Side-chain swaps in a minibinder against a Planctomycetia HPt domain protein

The starting design is a helical minibinder of 94 residues, modelled without any reliable placement on its target, an HPt domain-containing protein from Planctomycetia. Nothing here is measured in a laboratory: the structures and the effect of every swap are computed.

Target sequence: MAFDNRQLYRVAHRLREASGYLELGMSQQTLDCLEGLGELGPFEGEVNLLLGEAYGAQERFEEAAASLKTAARALPPPHRRPAFLALSMLYREAGDTHGAIQALARARGAGLPKPK

Starting binder sequence: DDDDWAFFGLSGRFLREFLEELEVLEDLFEQIGGNNDGARREFRRMMRRMRRIMRKTSSSSADDDDDIREAQDKIDDAIDEMLEFLLEFADEQQ

Predicted starting complex, target first:
């Protein structure tokens, strides 16, 4: 499905606003910026990364994890790191130490420590 | 000693990501190592190793991209060893 230039600029603009709100700790405003965007096209990964971080800040762990997993799937390999790192932080906050360790390993791009 | 991390000629992105990973690692070692002095000793050992790498890179005038990349690879290896330790510990606690 085509993702036209008008939608491209609209989503990119909303992403910049949402990122700014998130940096200021304004998680609800982050979510509001990303509401109702429709087709995300190439920005699916980036939008879901910000959603996941905003949901995490609100301690909405299930919604945060779902968004961050989507981001990790949608982002190209070198850009998946922030999604997995955010998942690691989320699992740590939720008390899931094993999940946090595995997510950190994935953030480093290997999935598991190097075999010997 | 706190400035060892900031003086290093690493890229700003690598340094930022490294510090984020280090924060998570430190917290995980504390969660696991509350009653385990071995985990705390391992964390401190790896921190000293990484500080040594950064000091050597600073001393060698890190204008050379190859020297910077090598230092980053060594730091990555140290982080992977810390993760290996945590994964082994977590498996033993299951």
């Amino acid at each position: 499905m085509a993702f036209d230039n008008r939608q491209l600029y609209r989503v990119a603009h909303r992403l910049r606003e949402a990122s700014g709100y998130l940096e200021l700790g304004m998680s609800q405003q982050t979510l509001d910026c990303l509401e109702g965007l429709g087709e995300l096209g190439p920005f699916e990964g980036e939008v879901n990364l910000l959603l996941g971080e905003a949901y995490g800040a609100q301690e909405r762990f299930e919604e945060a994890a779902a968004s961050l997993k989507t981001a990790a799937r949608a982002l190209p390999p070198p850009h998946r790191r922030p999604a997995f790192l955010a998942l690691s932080m989320l699992y740590r906050e939720a008390g899931d130490t094993h999940g946090a360790i595995q997510a950190l390993a994935r953030a480093r791009g290997a999935g598991l420590p190097k075999p010997k | 000693d706190d400035d060892d991390w900031a003086f290093f000629g690493l890229s700003g992105r690598f340094l930022r990501e490294f510090l984020e990973e280090l924060e998570v690692l430190e917290d995980l070692f504390e969660q696991i190592g509350g009653n385990n002095d071995g985990a705390r000793r391992e964390f401190r050992r790896m921190m000293r190793r990484m500080r040594r790498i950064m000091r050597k890179t600073s001393s060698s005038s890190a204008d050379d991209d190859d020297d910077i990349r090598e230092a980053q690879d060594k730091i990555d290896d140290a982080i992977d060893e810390m993760l290996e330790f945590l994964l082994e510990f977590a498996d033993e606690q299951q």

The first step, E20→I in the binder's first helix, is predicted to improve binding. The previously unplaced binder now settles with I20 against target M89, probably because a hydrophobic side chain suits methionine better than a carboxylate does. This becomes the best design so far.

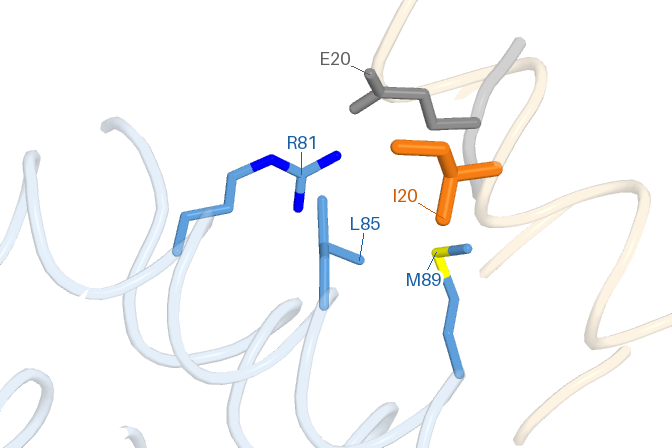
E20→I near target R81, L85 and M89, with the old side chain gray, the new one orange and target residues blue. In every panel, a dashed line is a polar contact in that particular model; the description keeps to bonds found in a majority of the models.

With E17→Q and L28→I, both in the first helix, the design underperforms badly in silico and loses its defined pose. E17 had formed a salt bridge with target R81 and touched L85, while L28 lay against target T97, A100 and I101. Either the lost charge or isoleucine's different branching could be responsible. Neither swap is kept.

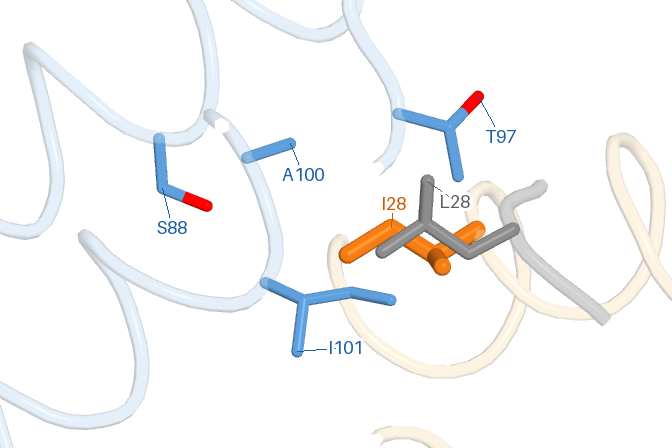
L28→I with target S88, T97, A100 and I101.

The next step pairs E23→Q with I32→F and is predicted to weaken binding. Glutamine cannot reproduce the salt bridge from E23 to target R92, whereas I32 had no persistent target contact to lose. The placement becomes uncertain, the two effects cannot be separated, and both swaps are dropped.

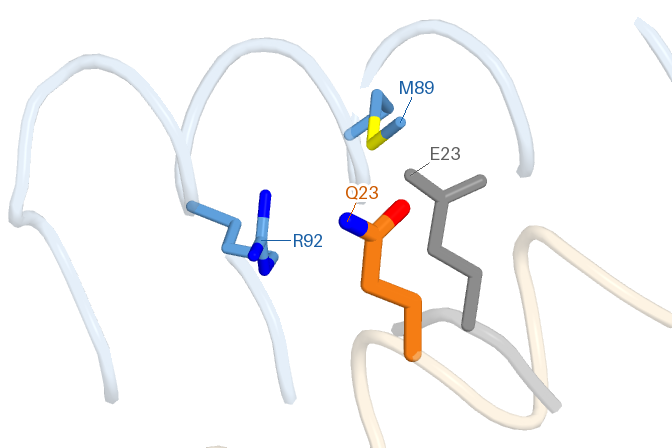
E23→Q beside target M89 and R92.

Combining L25→D in the first helix with L86→F in the third is predicted to impair binding severely. The leucines had rested on target L104 and I101, respectively. A charge and a bulky ring may both suit this hydrophobic patch poorly, and the variant, which has no dependable pose, is discarded.

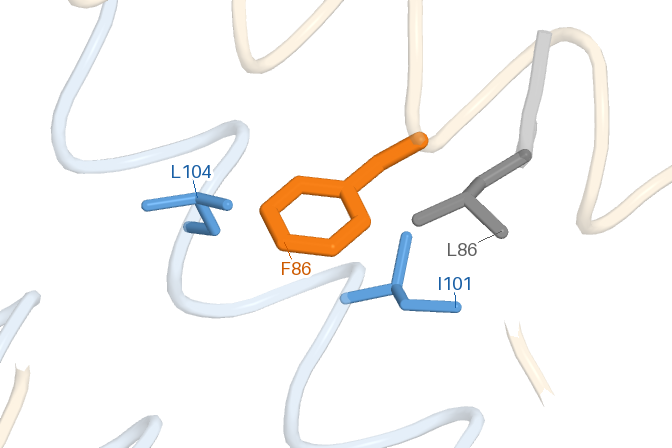
L86→F near target I101 and L104.

E23→Y with L83→K underperforms by a wide margin in silico and is set aside. Tyrosine removes the charge that paired with target R92. Lysine puts a positive charge where the third helix's L83 met target L104, A105 and the likewise positive R108. Either could explain why the model no longer settles on a pose.

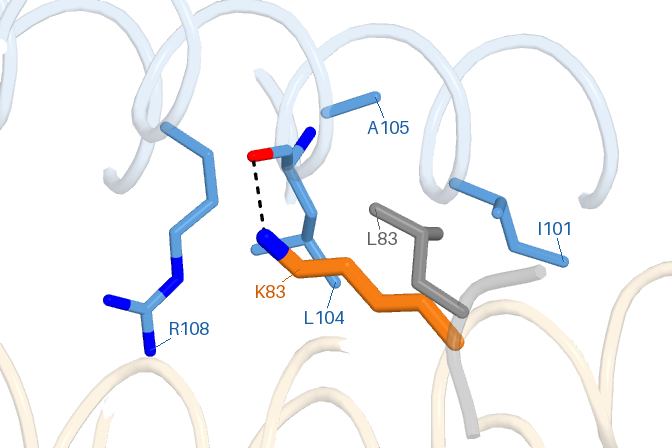
L83→K with target I101, L104, A105 and R108.

D73→H, in the third helix, leaves predicted binding essentially unchanged. The aspartate only grazed target K114 and the histidine has no lasting contact, so this position appears peripheral. The best design so far still carries only E20→I.

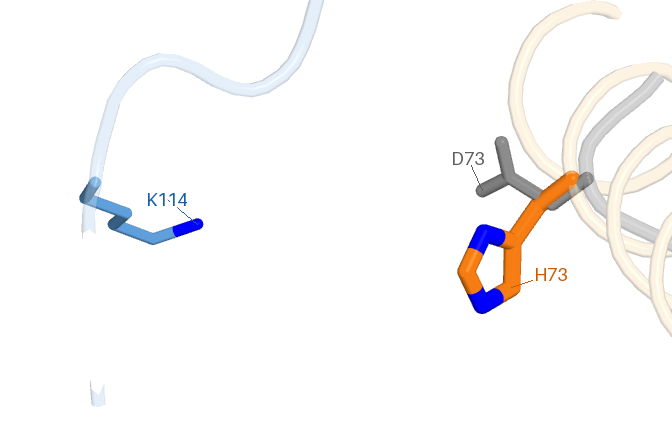
D73→H near target K114.

On its own, E17→M is predicted to weaken binding. Methionine still lies against target R81 but gives up the salt bridge and the contact with L85. Nonpolar contact with the arginine seems a poor substitute for charge pairing, and E17 stays.

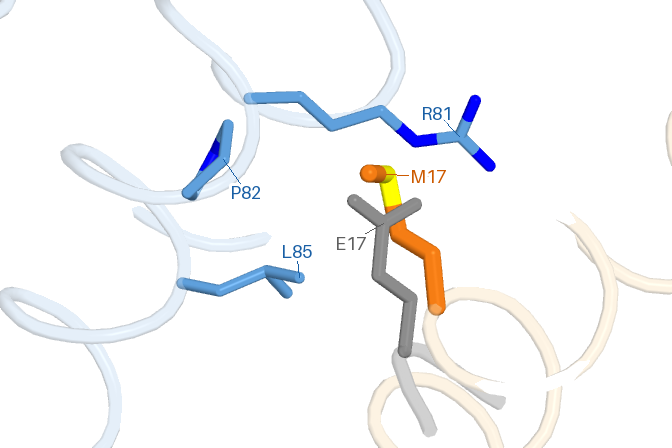
E17→M with target R81, P82 and L85.

For E21→A with D76→E, the prediction is a large loss of binding. In the first helix, E21 had bridged target R81 and R108 and touched L85, while D76 in the third held R108 through a salt bridge and a backbone hydrogen bond. Alanine removes one acid and glutamate lengthens the other, plausibly disrupting this network. No reliable pose remains, and the pair is dropped.

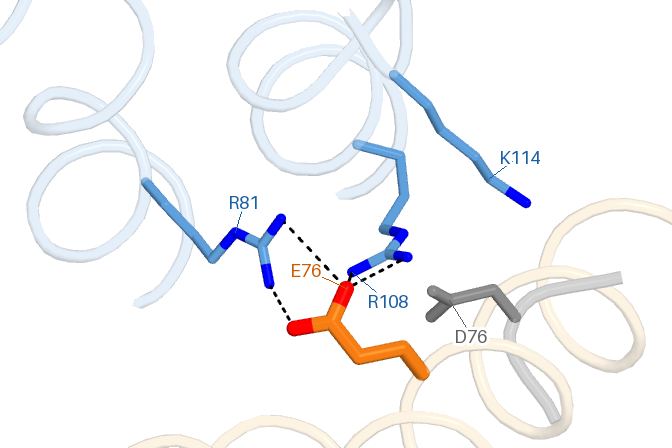
D76→E with target R81, R108 and K114.

E21→Y together with I79→R is predicted to impair binding sharply. The acid between target R81 and R108 again disappears, and a positive charge replaces the third-helix isoleucine that lay against R108. Lost attraction and added repulsion are both possible causes, though the uncertain pose cannot distinguish them. Neither swap is retained.

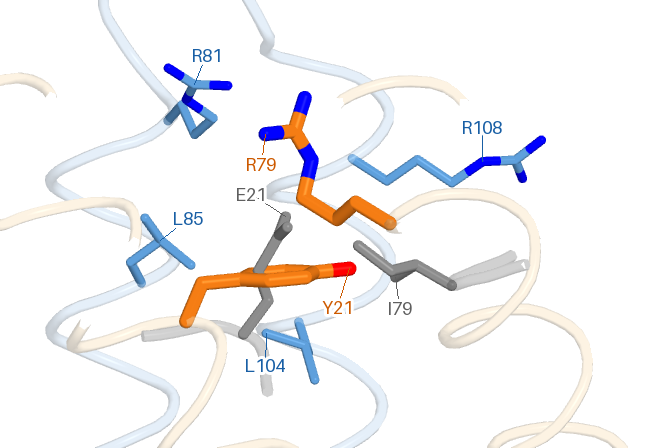
E21→Y and I79→R with target R81, L85, L104 and R108.

With V24→L in the first helix and A90→H in the third, the design outperforms the best design so far by a wide margin in silico. Valine touched target M89 and R92, and the longer leucine also reaches S88 and L104. Where alanine only brushed target I101, histidine rests on it and forms a hydrogen bond to H98. Both plausibly fill unused space, although their shares of the gain are unknown. Both are carried forward.

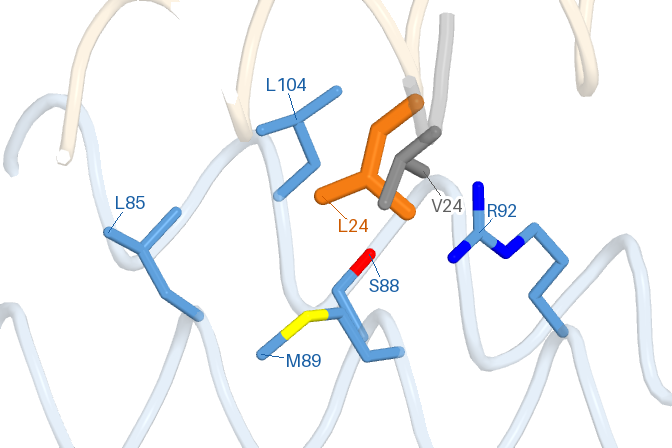
V24→L with target L85, S88, M89, R92 and L104.

L86→F, now alone, is predicted to weaken binding greatly. Leucine and phenylalanine both contact target I101, so the contacts do not explain the loss. The ring may be too bulky here, and L86 is retained.

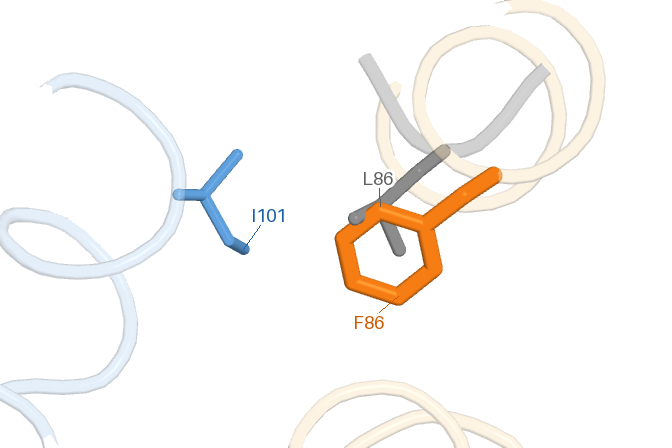
L86→F beside target I101.

Together, E23→D and I79→L are predicted to strengthen binding. The shorter aspartate keeps the salt bridge to target R92 while shedding glutamate's other contact with it, and leucine lies against target R108 as isoleucine did. These contacts offer no clear reason for the gain, which cannot be assigned to either swap. Both join the best design so far.

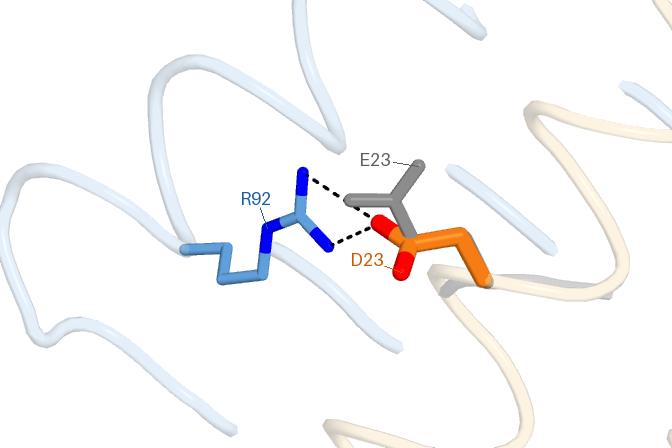
E23→D beside target R92.

The swap L79→D underperforms heavily in silico. Aspartate still touches target R108 but forms no salt bridge, and the interface shifts. Binder I20 leaves target M89, and binder E21 loses both its contact with L85 and its salt bridge to R108. New contacts from binder I32 and H90 to target T97, and from binder R69 to target P115, evidently do not compensate. Position 79 seems to need a nonpolar side chain despite facing an arginine, and leucine stays.

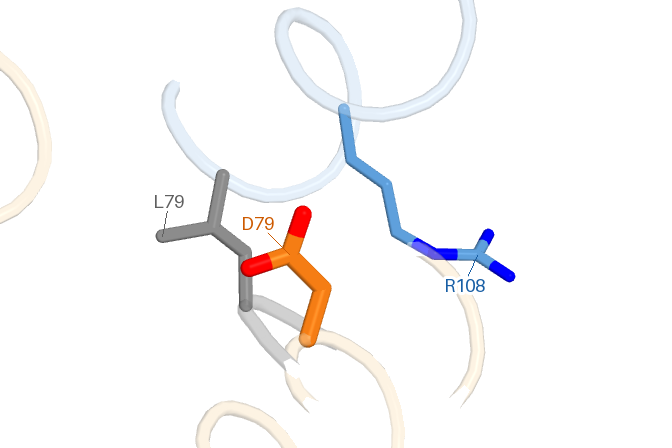
L79→D near target R108, with the old binder superimposed on the new pose.

F14→T in the first helix with M54→H in the second is predicted to impair binding. Neither position has a stable target contact before or after. Replacing hydrophobic residues with polar ones might disturb the binder's own fold, but that is conjecture. The swaps are not kept.

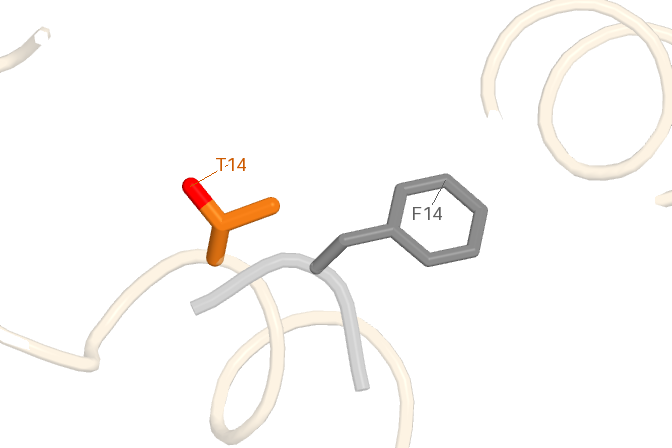
F14→T, with no target residue close enough to be drawn.

L22→I and D27→T, both in the first helix, make no appreciable difference to predicted binding. Position 22 has no regular target contact in either form. Threonine trades the aspartate's salt bridge and packing with target R92 for a hydrogen bond, which may suffice with binder D23 nearby. The best design so far stands.

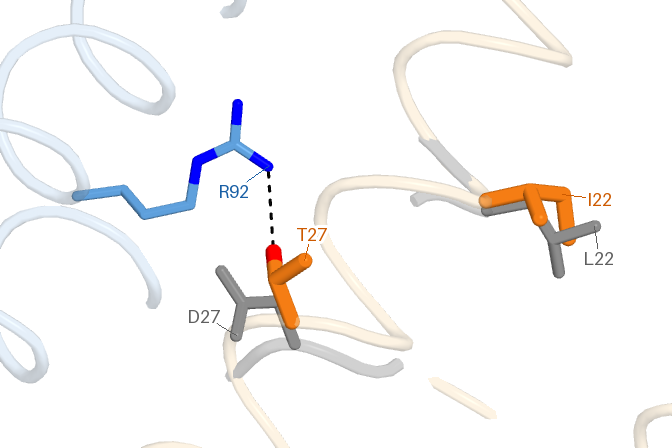
D27→T and L22→I, with target R92.

A steep drop in binding is predicted for E17→W with L24→Y, and the pose becomes unreliable. Tryptophan removes the salt bridge to target R81, while tyrosine may overfill the space that leucine occupied among target S88, M89, R92 and L104. Both are discarded.

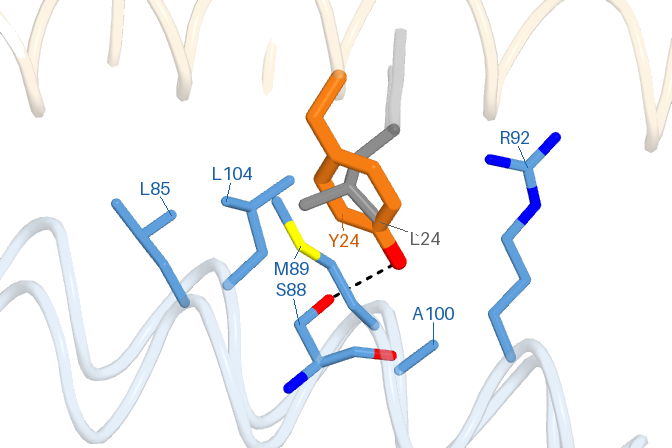
L24→Y with target L85, S88, M89, R92, A100 and L104.

The best design overall carries E20→I, E23→D, V24→L, I79→L and A90→H. It far outperforms the start in silico and has a confidently modelled interface built from its first and third helices.

Final binder sequence: DDDDWAFFGLSGRFLREFLIELDLLEDLFEQIGGNNDGARREFRRMMRRMRRIMRKTSSSSADDDDDIREAQDKIDDALDEMLEFLLEFHDEQQ

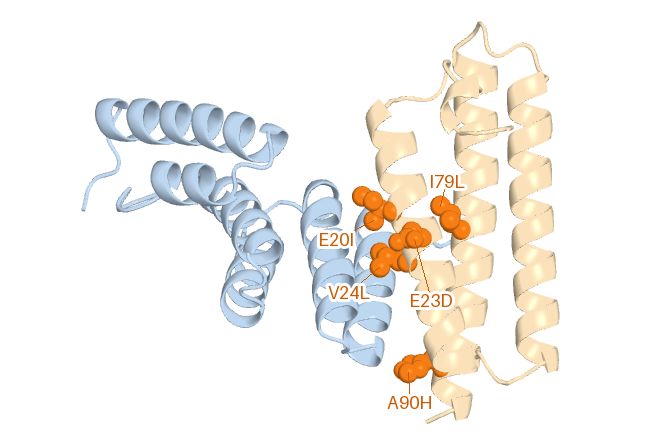
The final complex, with the target pale blue, the binder pale orange and side chains that differ from the start as orange spheres.

The predictions favor a binder that covers this helical target's hydrophobic patch with aliphatic side chains. Binder I20 and L24 meet target M89, L24, L25 and L83 meet L104, L28 and I32 meet I101, and L83 and L87 meet A105. At one edge, binder H90 and Q31 hydrogen-bond to target H98 and T97, respectively.

The surrounding arginines call for acids: binder E17 and E21 for target R81, E21, D76 and D80 for R108, and D23 and D27 for R92, although threonine appears tolerated at 27. Position 79 favors a nonpolar residue such as leucine against R108.

The clearest swaps to avoid, each tested alone, are methionine at binder position 17, aspartate at 79 and phenylalanine at 86. Paired swaps also argue, less conclusively, against neutralizing 21 or 23, placing tyrosine at 24, introducing charge at 25 or 83, and putting arginine at 79.